Designing a small protein binder for lumazine synthase

The binder covers a mixed surface of helices and loops on its target, 6,7-dimethyl-8-ribityllumazine synthase, where aromatic and aliphatic side chains lie among polar and charged ones. All structures and binding effects described here come from computation, and none has been measured.

Target sequence: MTRLGLVVAEFNRSVTERMEAAAREAAADADAAITDTVHVPGAYDSPLAADRLARRDDIDAVAVVGAIVTGDTDHDHVIASATADTLTDVSLERDTPVTFGVSGPGMSGAEARERVEKGAAAVESAVSLTQEL

Starting binder: SLREMRKYVDVEKFEDPLVRDVLREILSNLAYDKRFLKLLKAKGKVDYEKFKKYAEGSIEEVIEFHEELTEEQAEMLRKIGERVLRRIIREV

Computed backbone of the complex, before any changes:
Amino acid sequence: MTRLGLVVAEFNRSVTERMEAAAREAAADADAAITDTVHVPGAYDSPLAADRLARRDDIDAVAVVGAIVTGDTDHDHVIASATADTLTDVSLERDTPVTFGVSGPGMSGAEARERVEKGAAAVESAVSLTQEL
Amino acid sequence: SLREMRKYVDVEKFEDPLVRDVLREILSNLAYDKRFLKLLKAKGKVDYEKFKKYAEGSIEEVIEFHEELTEEQAEMLRKIGERVLRRIIREV
Repeated sequence: MTRLGLVVAEFNRSVTERMEAAAREAAADADAAITDTVHVPGAYDSPLAADRLARRDDIDAVAVVGAIVTGDTDHDHVIASATADTLTDVSLERDTPVTFGVSGPGMSGAEARERVEKGAAAVESAVSLTQEL
Repeated sequence: SLREMRKYVDVEKFEDPLVRDVLREILSNLAYDKRFLKLLKAKGKVDYEKFKKYAEGSIEEVIEFHEELTEEQAEMLRKIGERVLRRIIREV
């Protein structure tokens, strides 16, 4: 049974609440346990939380769930890239899978569903990586 | 934090619970955006026009996600959010 740490960003909480629910459902479907959940203000704050979870002996992988407003600006790309790079460093330093489910903007019913499912995908990837590595 | 945003808007003065809830989310997002504006300024990387466009996007995303808002409520919340954003830009 895979034991997961879950990090949930509060930025765009209405979206990330649904992403968190999808992540928890995916964990249950994969017969994985969520050992602990940490809420952080935004995705940029997630690497510290992921690092602390990844240090734990009772956690096999970490899934990070967050929403980033993506537009045609350099600011959103800087935040997303810096977060992804730092989460990769945590994963390598702790020898522990760390996945990053990030939602961008989307307002149609289909786009909204796709955004929420990225929470589930982060958990599914974390479980898969634990099994393959 | 949302507490820090009280200097811009008193959320409790709005009677409609939906309006209050959506406004709280807008302000919470703007508090986070303000933190990143300060960080970008400290690093000498601030572009106020790009930041304004980004933060306007964060306001609009909250409003568009809440499809239960009337058009009048959405426009009022957009105007409040944009006014708060202009004050943030002036202060930072």

The 92-residue binder meets this surface mainly with its second and third helices. From the second, E25 and N29 hydrogen-bond to the target's N12 to S14 stretch, while Y32 rests against target F11, P41 and G42. From the third, Y54 and F65 supply aromatic contacts. Each mutant of the binder is compared with the working design, meaning the best one so far.

1. If F51E were made, binding would probably stay about the same. In the third helix, F51 only grazes target H75. The glutamate hydrogen-bonds to that histidine, but binder L40 loses contact with it, so the changes may cancel. The working design stays as it is.

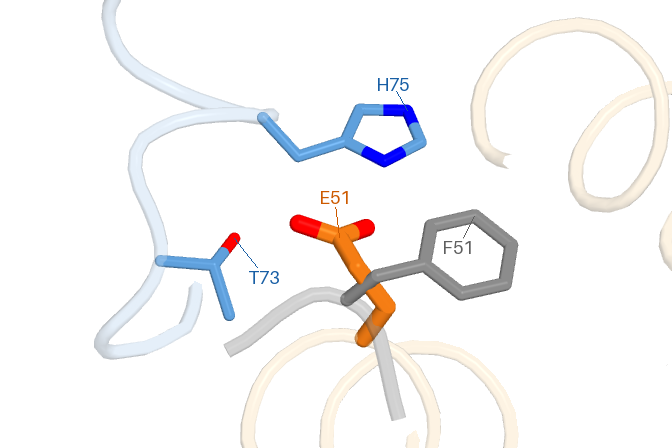
F51E beside target T73 and H75, with the old side chain gray, the new one orange and target residues blue. Dashes in these pictures mark polar contacts in a single prediction; the text follows the consensus of the predictions, so the two can differ.

2. In the N29T and H66F mutant, the binder's predicted hold is far weaker. N29 normally touches target F11 and hydrogen-bonds to both the backbone and side chain of target N12, while the binder's loop residue H66 hydrogen-bonds to target S14. Threonine lacks the amide and phenylalanine cannot replace the histidine's bond, but the mutant has no reliable modelled placement, so the cause is uncertain. Both mutations are dropped.

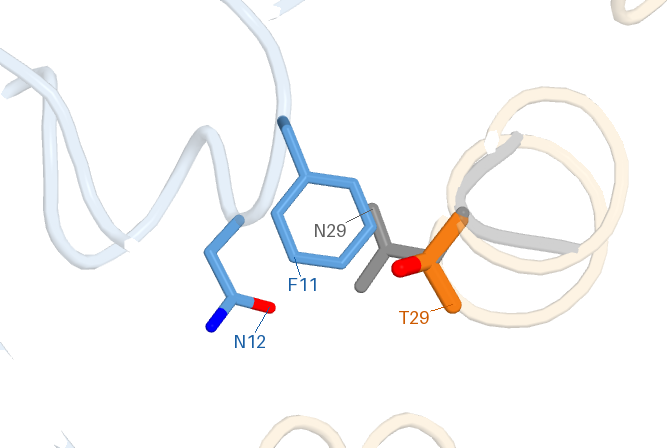
N29T, laid onto the earlier design's pose, with target F11 and N12.

3. Here D33M and E61Y raise predicted binding. In the second helix, methionine settles against target F11, which the aspartate scarcely reached. In the third, E61 gives up a hydrogen bond to target N12 and a salt bridge to target R115, and the tyrosine spreads across target N12, V15, T70, S108, G109 and A112. Binder E64 also gains a hydrogen bond to the target G109 backbone, though binder L40 and K50 lose contacts. Burying more nonpolar surface plausibly outweighs the losses, with neither mutation separately creditable. Both enter the working design.

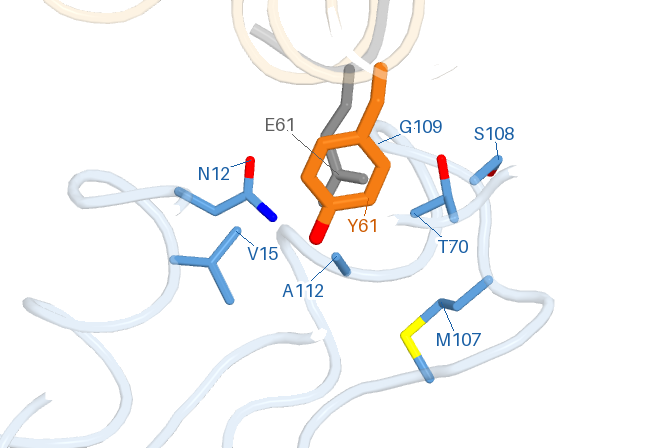
E61Y among target N12, V15, T70, S108, G109 and A112.

4. For E25Q with F65K, the prediction is strongly unfavorable. E25 accepts hydrogen bonds from the backbone of target R13 and S14, and F65 lies across target S14, V15, R18, G109 and R113. Glutamine removes a charge suited to backbone NH groups, and lysine brings a positive charge near the target's arginines. Either could matter, but no dependable pose emerges to tell us. Neither is kept.

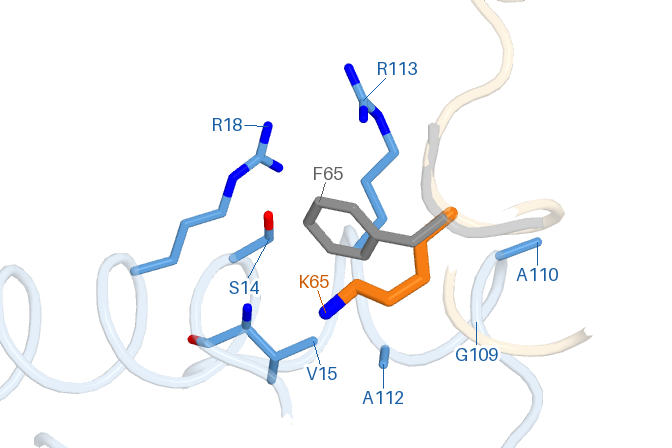
F65K, laid onto the earlier design's pose, near target V15, R18 and R113.

5. In our computational screen, K50F with E64K is predicted to weaken binding greatly. In the third helix, K50 has no steady partner, and the phenylalanine reaches target H75, while binder Y54 loses that contact. The lysine at 64 touches target S108 but forfeits the glutamate's hydrogen bond to the target G109 backbone. Lysine cannot accept such a bond, which may explain part of the loss. Both are discarded.

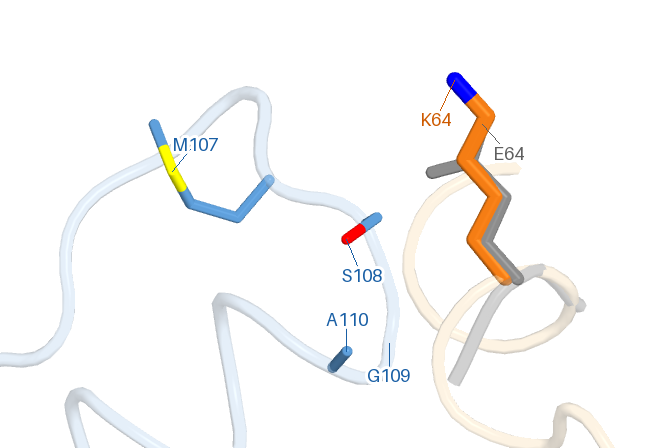
E64K beside target M107, S108 and G109.

6. Y61K with E68Q is a predicted loss for binding. The tyrosine's broad footprint shrinks to a lysine contact with target M107, and binder E64 and F65 come away from target G109. In the binder's loop, neutral glutamine loses the salt bridge from E68 to target R113. Either change could be responsible, and neither is retained.

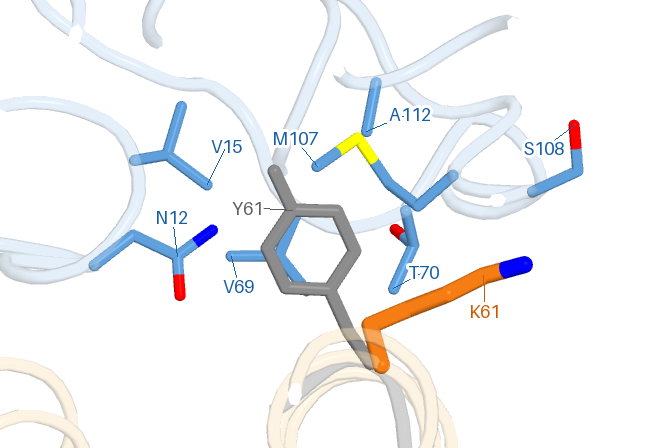
Y61K near target N12, V15, M107 and A112.

7. If N29Q and E68R were made, binding would probably be badly compromised. Glutamine keeps the amide that N29 offers target N12 but carries it one carbon farther out, and arginine puts a like charge where E68 paired with target R113. Misfit and repulsion are only guesses, since the mutant cannot be placed with confidence. The working design is unchanged.

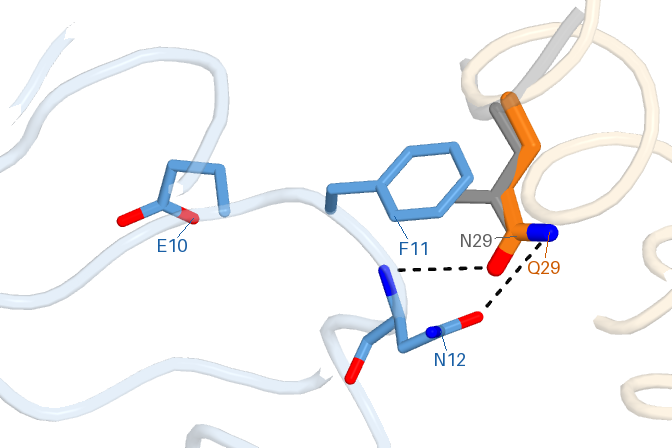
N29Q beside target E10, F11 and N12.

8. In the E25D and F65W mutant, the modelled hold is much weaker. The shorter aspartate still hydrogen-bonds to target S14 but loses the backbone bonds to target R13 and S14. Tryptophan stays on target S14, V15 and R18 and adds A112, but leaves G109 and R113. Binder H66 also loses its hydrogen bond. Too little reach at 25 or too much bulk at 65 could account for this, and both mutations are set aside.

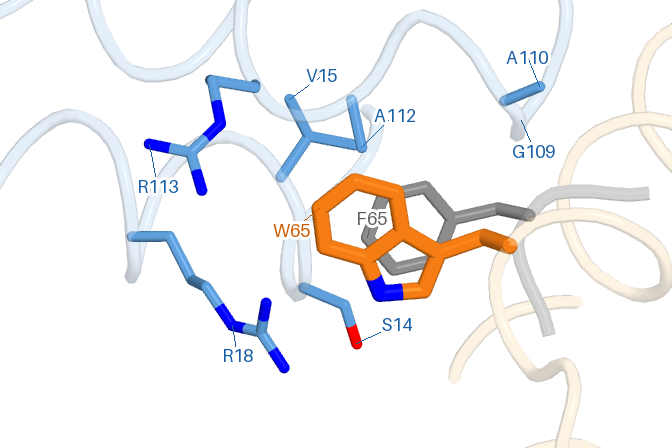
F65W among target S14, V15, R18, A112 and R113.

9. Here E64N lowers predicted binding. The glutamate lies against target G109 and bonds to its backbone, whereas the shorter, neutral asparagine merely brushes target M107. Nearby, binder Y61 loses target S108 and G109. As with lysine, the backbone bond disappears, suggesting that it helps seat this end of the third helix. E64 stays.

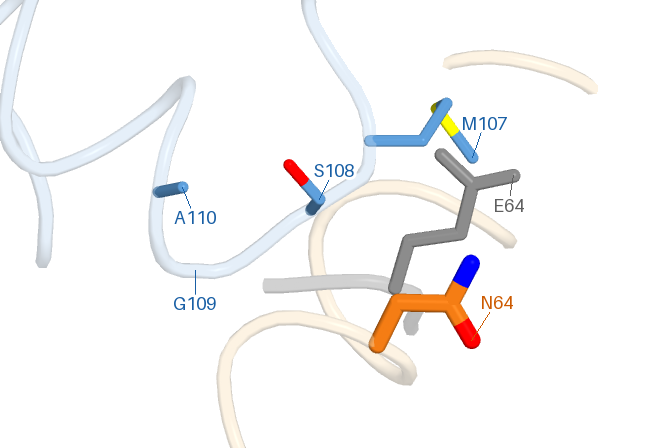
E64N beside target M107, S108 and G109.

10. For N29F, the predicted effect is severely unfavorable. A phenyl ring might seem a good neighbor for target F11, but it is bulky and cannot reproduce the asparagine's hydrogen bonds to target N12. No trustworthy pose is found. This mutation stands alone, so position 29 itself is sensitive, probably needing both the size and the amide of asparagine. N29 stays.

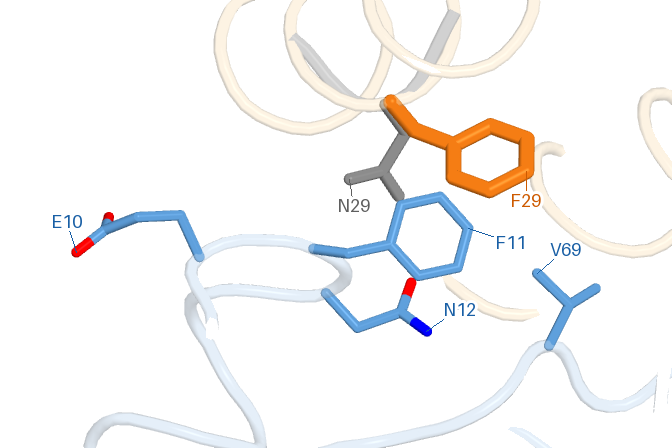
N29F, laid onto the earlier design's pose, with target F11, N12 and V69.

11. Our computation predicts that L40F strengthens binding. In the working design, this second-helix leucine has no lasting contact with the target. Phenylalanine extends to target H75, and its larger, flat ring likely fills a gap against the histidine. L40F joins the working design.

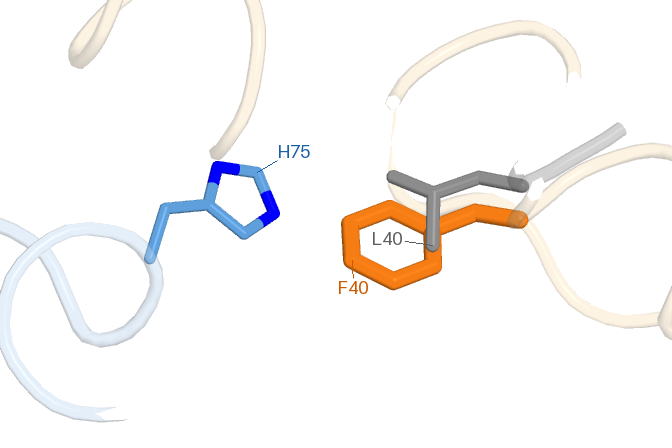
L40F beside target H75.

12. Y54W with E67Q is a predicted gain for binding. Tryptophan keeps the tyrosine's contacts with target T73, H75 and D76, adds target I79, and hydrogen-bonds to D76. In the binder's loop, Q67 still touches target R113 but loses the glutamate's salt bridge. The indole's greater area and NH donor are the likelier source of the gain, though the mutations are not tested apart. Both are carried forward.

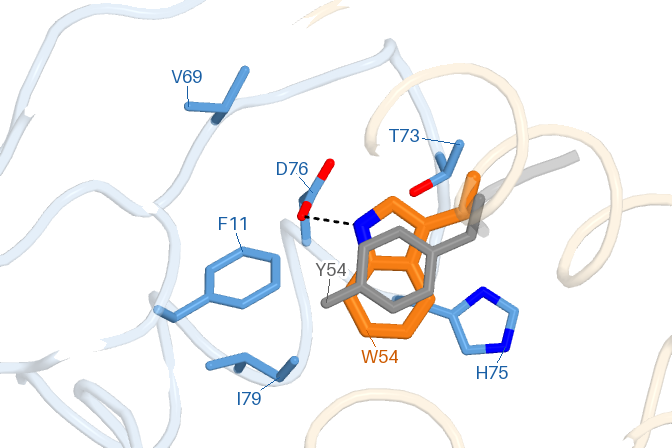
Y54W among target T73, H75, D76 and I79.

13. If M33F and Y61Q were made, binding would probably suffer. Phenylalanine touches target F11 as methionine does. Glutamine hydrogen-bonds to target N12 and the M107 backbone, but gives up the tyrosine's contacts with target V15, V69 and A112. Binder W54 and E68 also lose their polar bonds to the target. The new hydrogen bonds may be poor compensation for the nonpolar contact, although M33F could contribute. Neither is adopted.

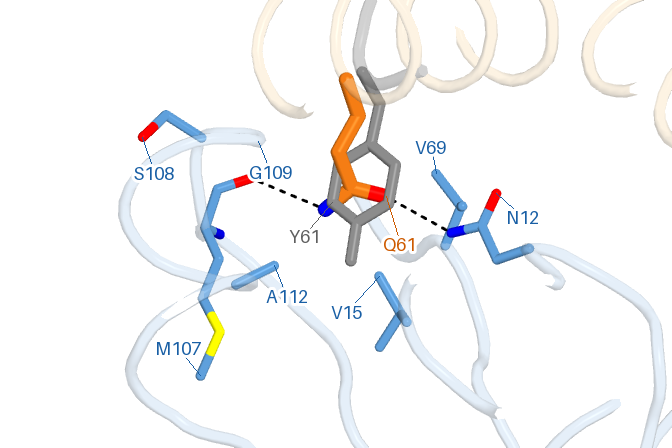
Y61Q among target N12, V15, V69, M107 and A112.

14. In the R35N mutant, the binder's computed hold is weaker. From the second helix, R35 forms a salt bridge with target D45, while the short, neutral asparagine finds no steady partner. Binder Y32 switches its hydrogen bond from the target Y44 backbone to D45, apparently without making up for the missing charge pair. R35 stays.

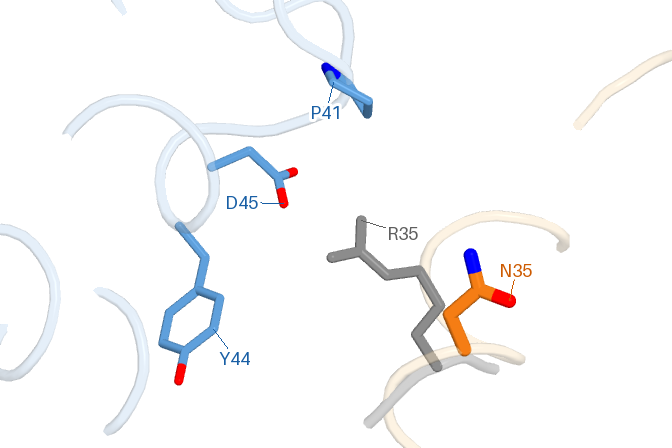
R35N near target P41, Y44 and D45.

15. Here Y61S and E68Y reduce predicted binding. Serine only skims target T70 and M107 to G109, leaving bare much of what the tyrosine covered. The new tyrosine at 68 loses the salt bridge to target R113 and gains no steady contact, and binder H66 lets go of target S14. Lost coverage and lost charge pairing are both plausible causes. The pair is rejected.

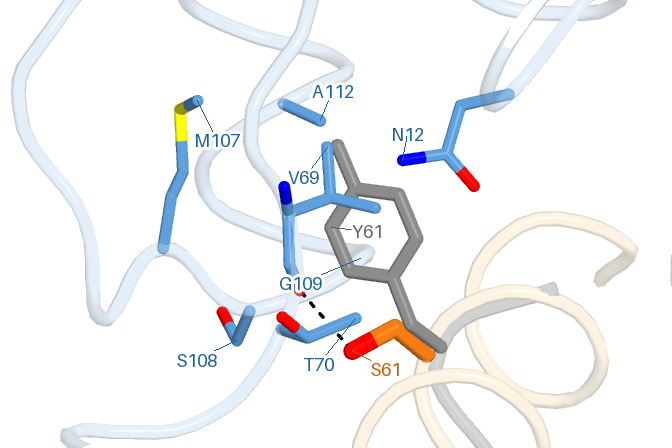
Y61S near target N12, T70, M107, S108 and G109.

16. For F65N, the prediction is unfavorable. Asparagine hydrogen-bonds to target R115 but abandons the phenylalanine's whole patch, from target S14, V15 and R18 to G109 and R113. Binder Y61 loses target S108, G109 and A112 as well, suggesting that the ring at 65 helps hold its neighbor in place. F65 stays.

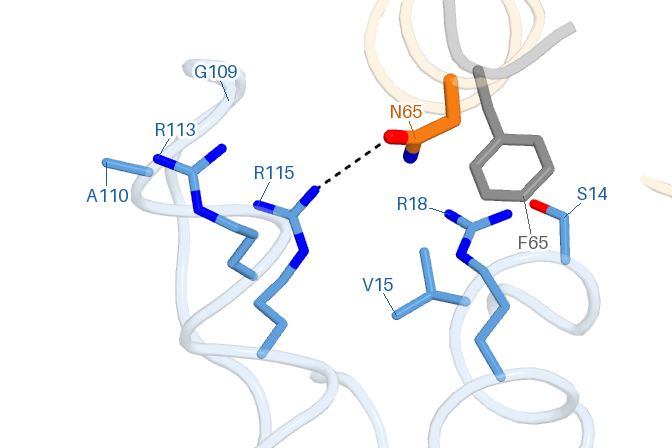
F65N near target V15, R18, R113 and R115.

The best design overall is mutant 12, which carries D33M, L40F, Y54W, E61Y and E67Q. It is predicted to bind far better than the starting binder, with a confidently modelled interface.

Final binder: SLREMRKYVDVEKFEDPLVRDVLREILSNLAYMKRFLKLFKAKGKVDYEKFKKWAEGSIEYVIEFHQELTEEQAEMLRKIGERVLRRIIREV

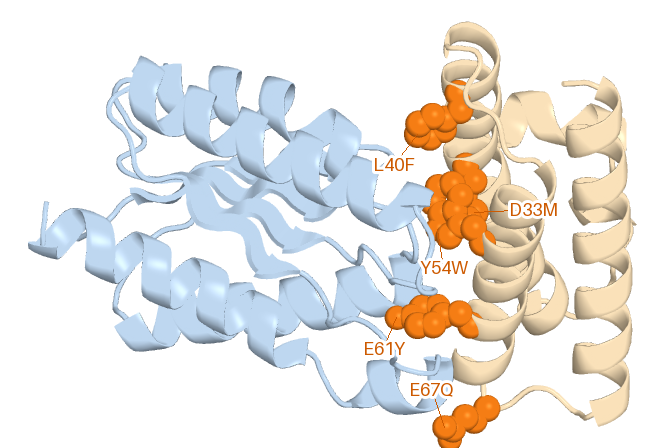
The final complex, with the target pale blue, the binder pale orange and side chains that differ from the start as orange spheres.

The predictions favor a binder that combines precise polar anchors with broad aromatic coverage. The anchors are asparagine at 29 for target N12, glutamate at 64 for the target G109 backbone, and arginine at 35 for target D45. Glutamate at 25, facing the target R13 and S14 backbone, and at 68, facing target R113, also look worth keeping, though each is changed only alongside another mutation.

For coverage, the predictions favor phenylalanine at 40 against target H75 and at 65 over target V15 and R18. With less direct evidence, they favor tryptophan at 54 by target D76 and I79, tyrosine at 61 between target V15 and A112, and methionine at 33 beside Y32 on target F11. They argue against resizing the anchors, removing or reversing their charges, and trading the rings at 61 and 65 for polar side chains, even ones that make new hydrogen bonds.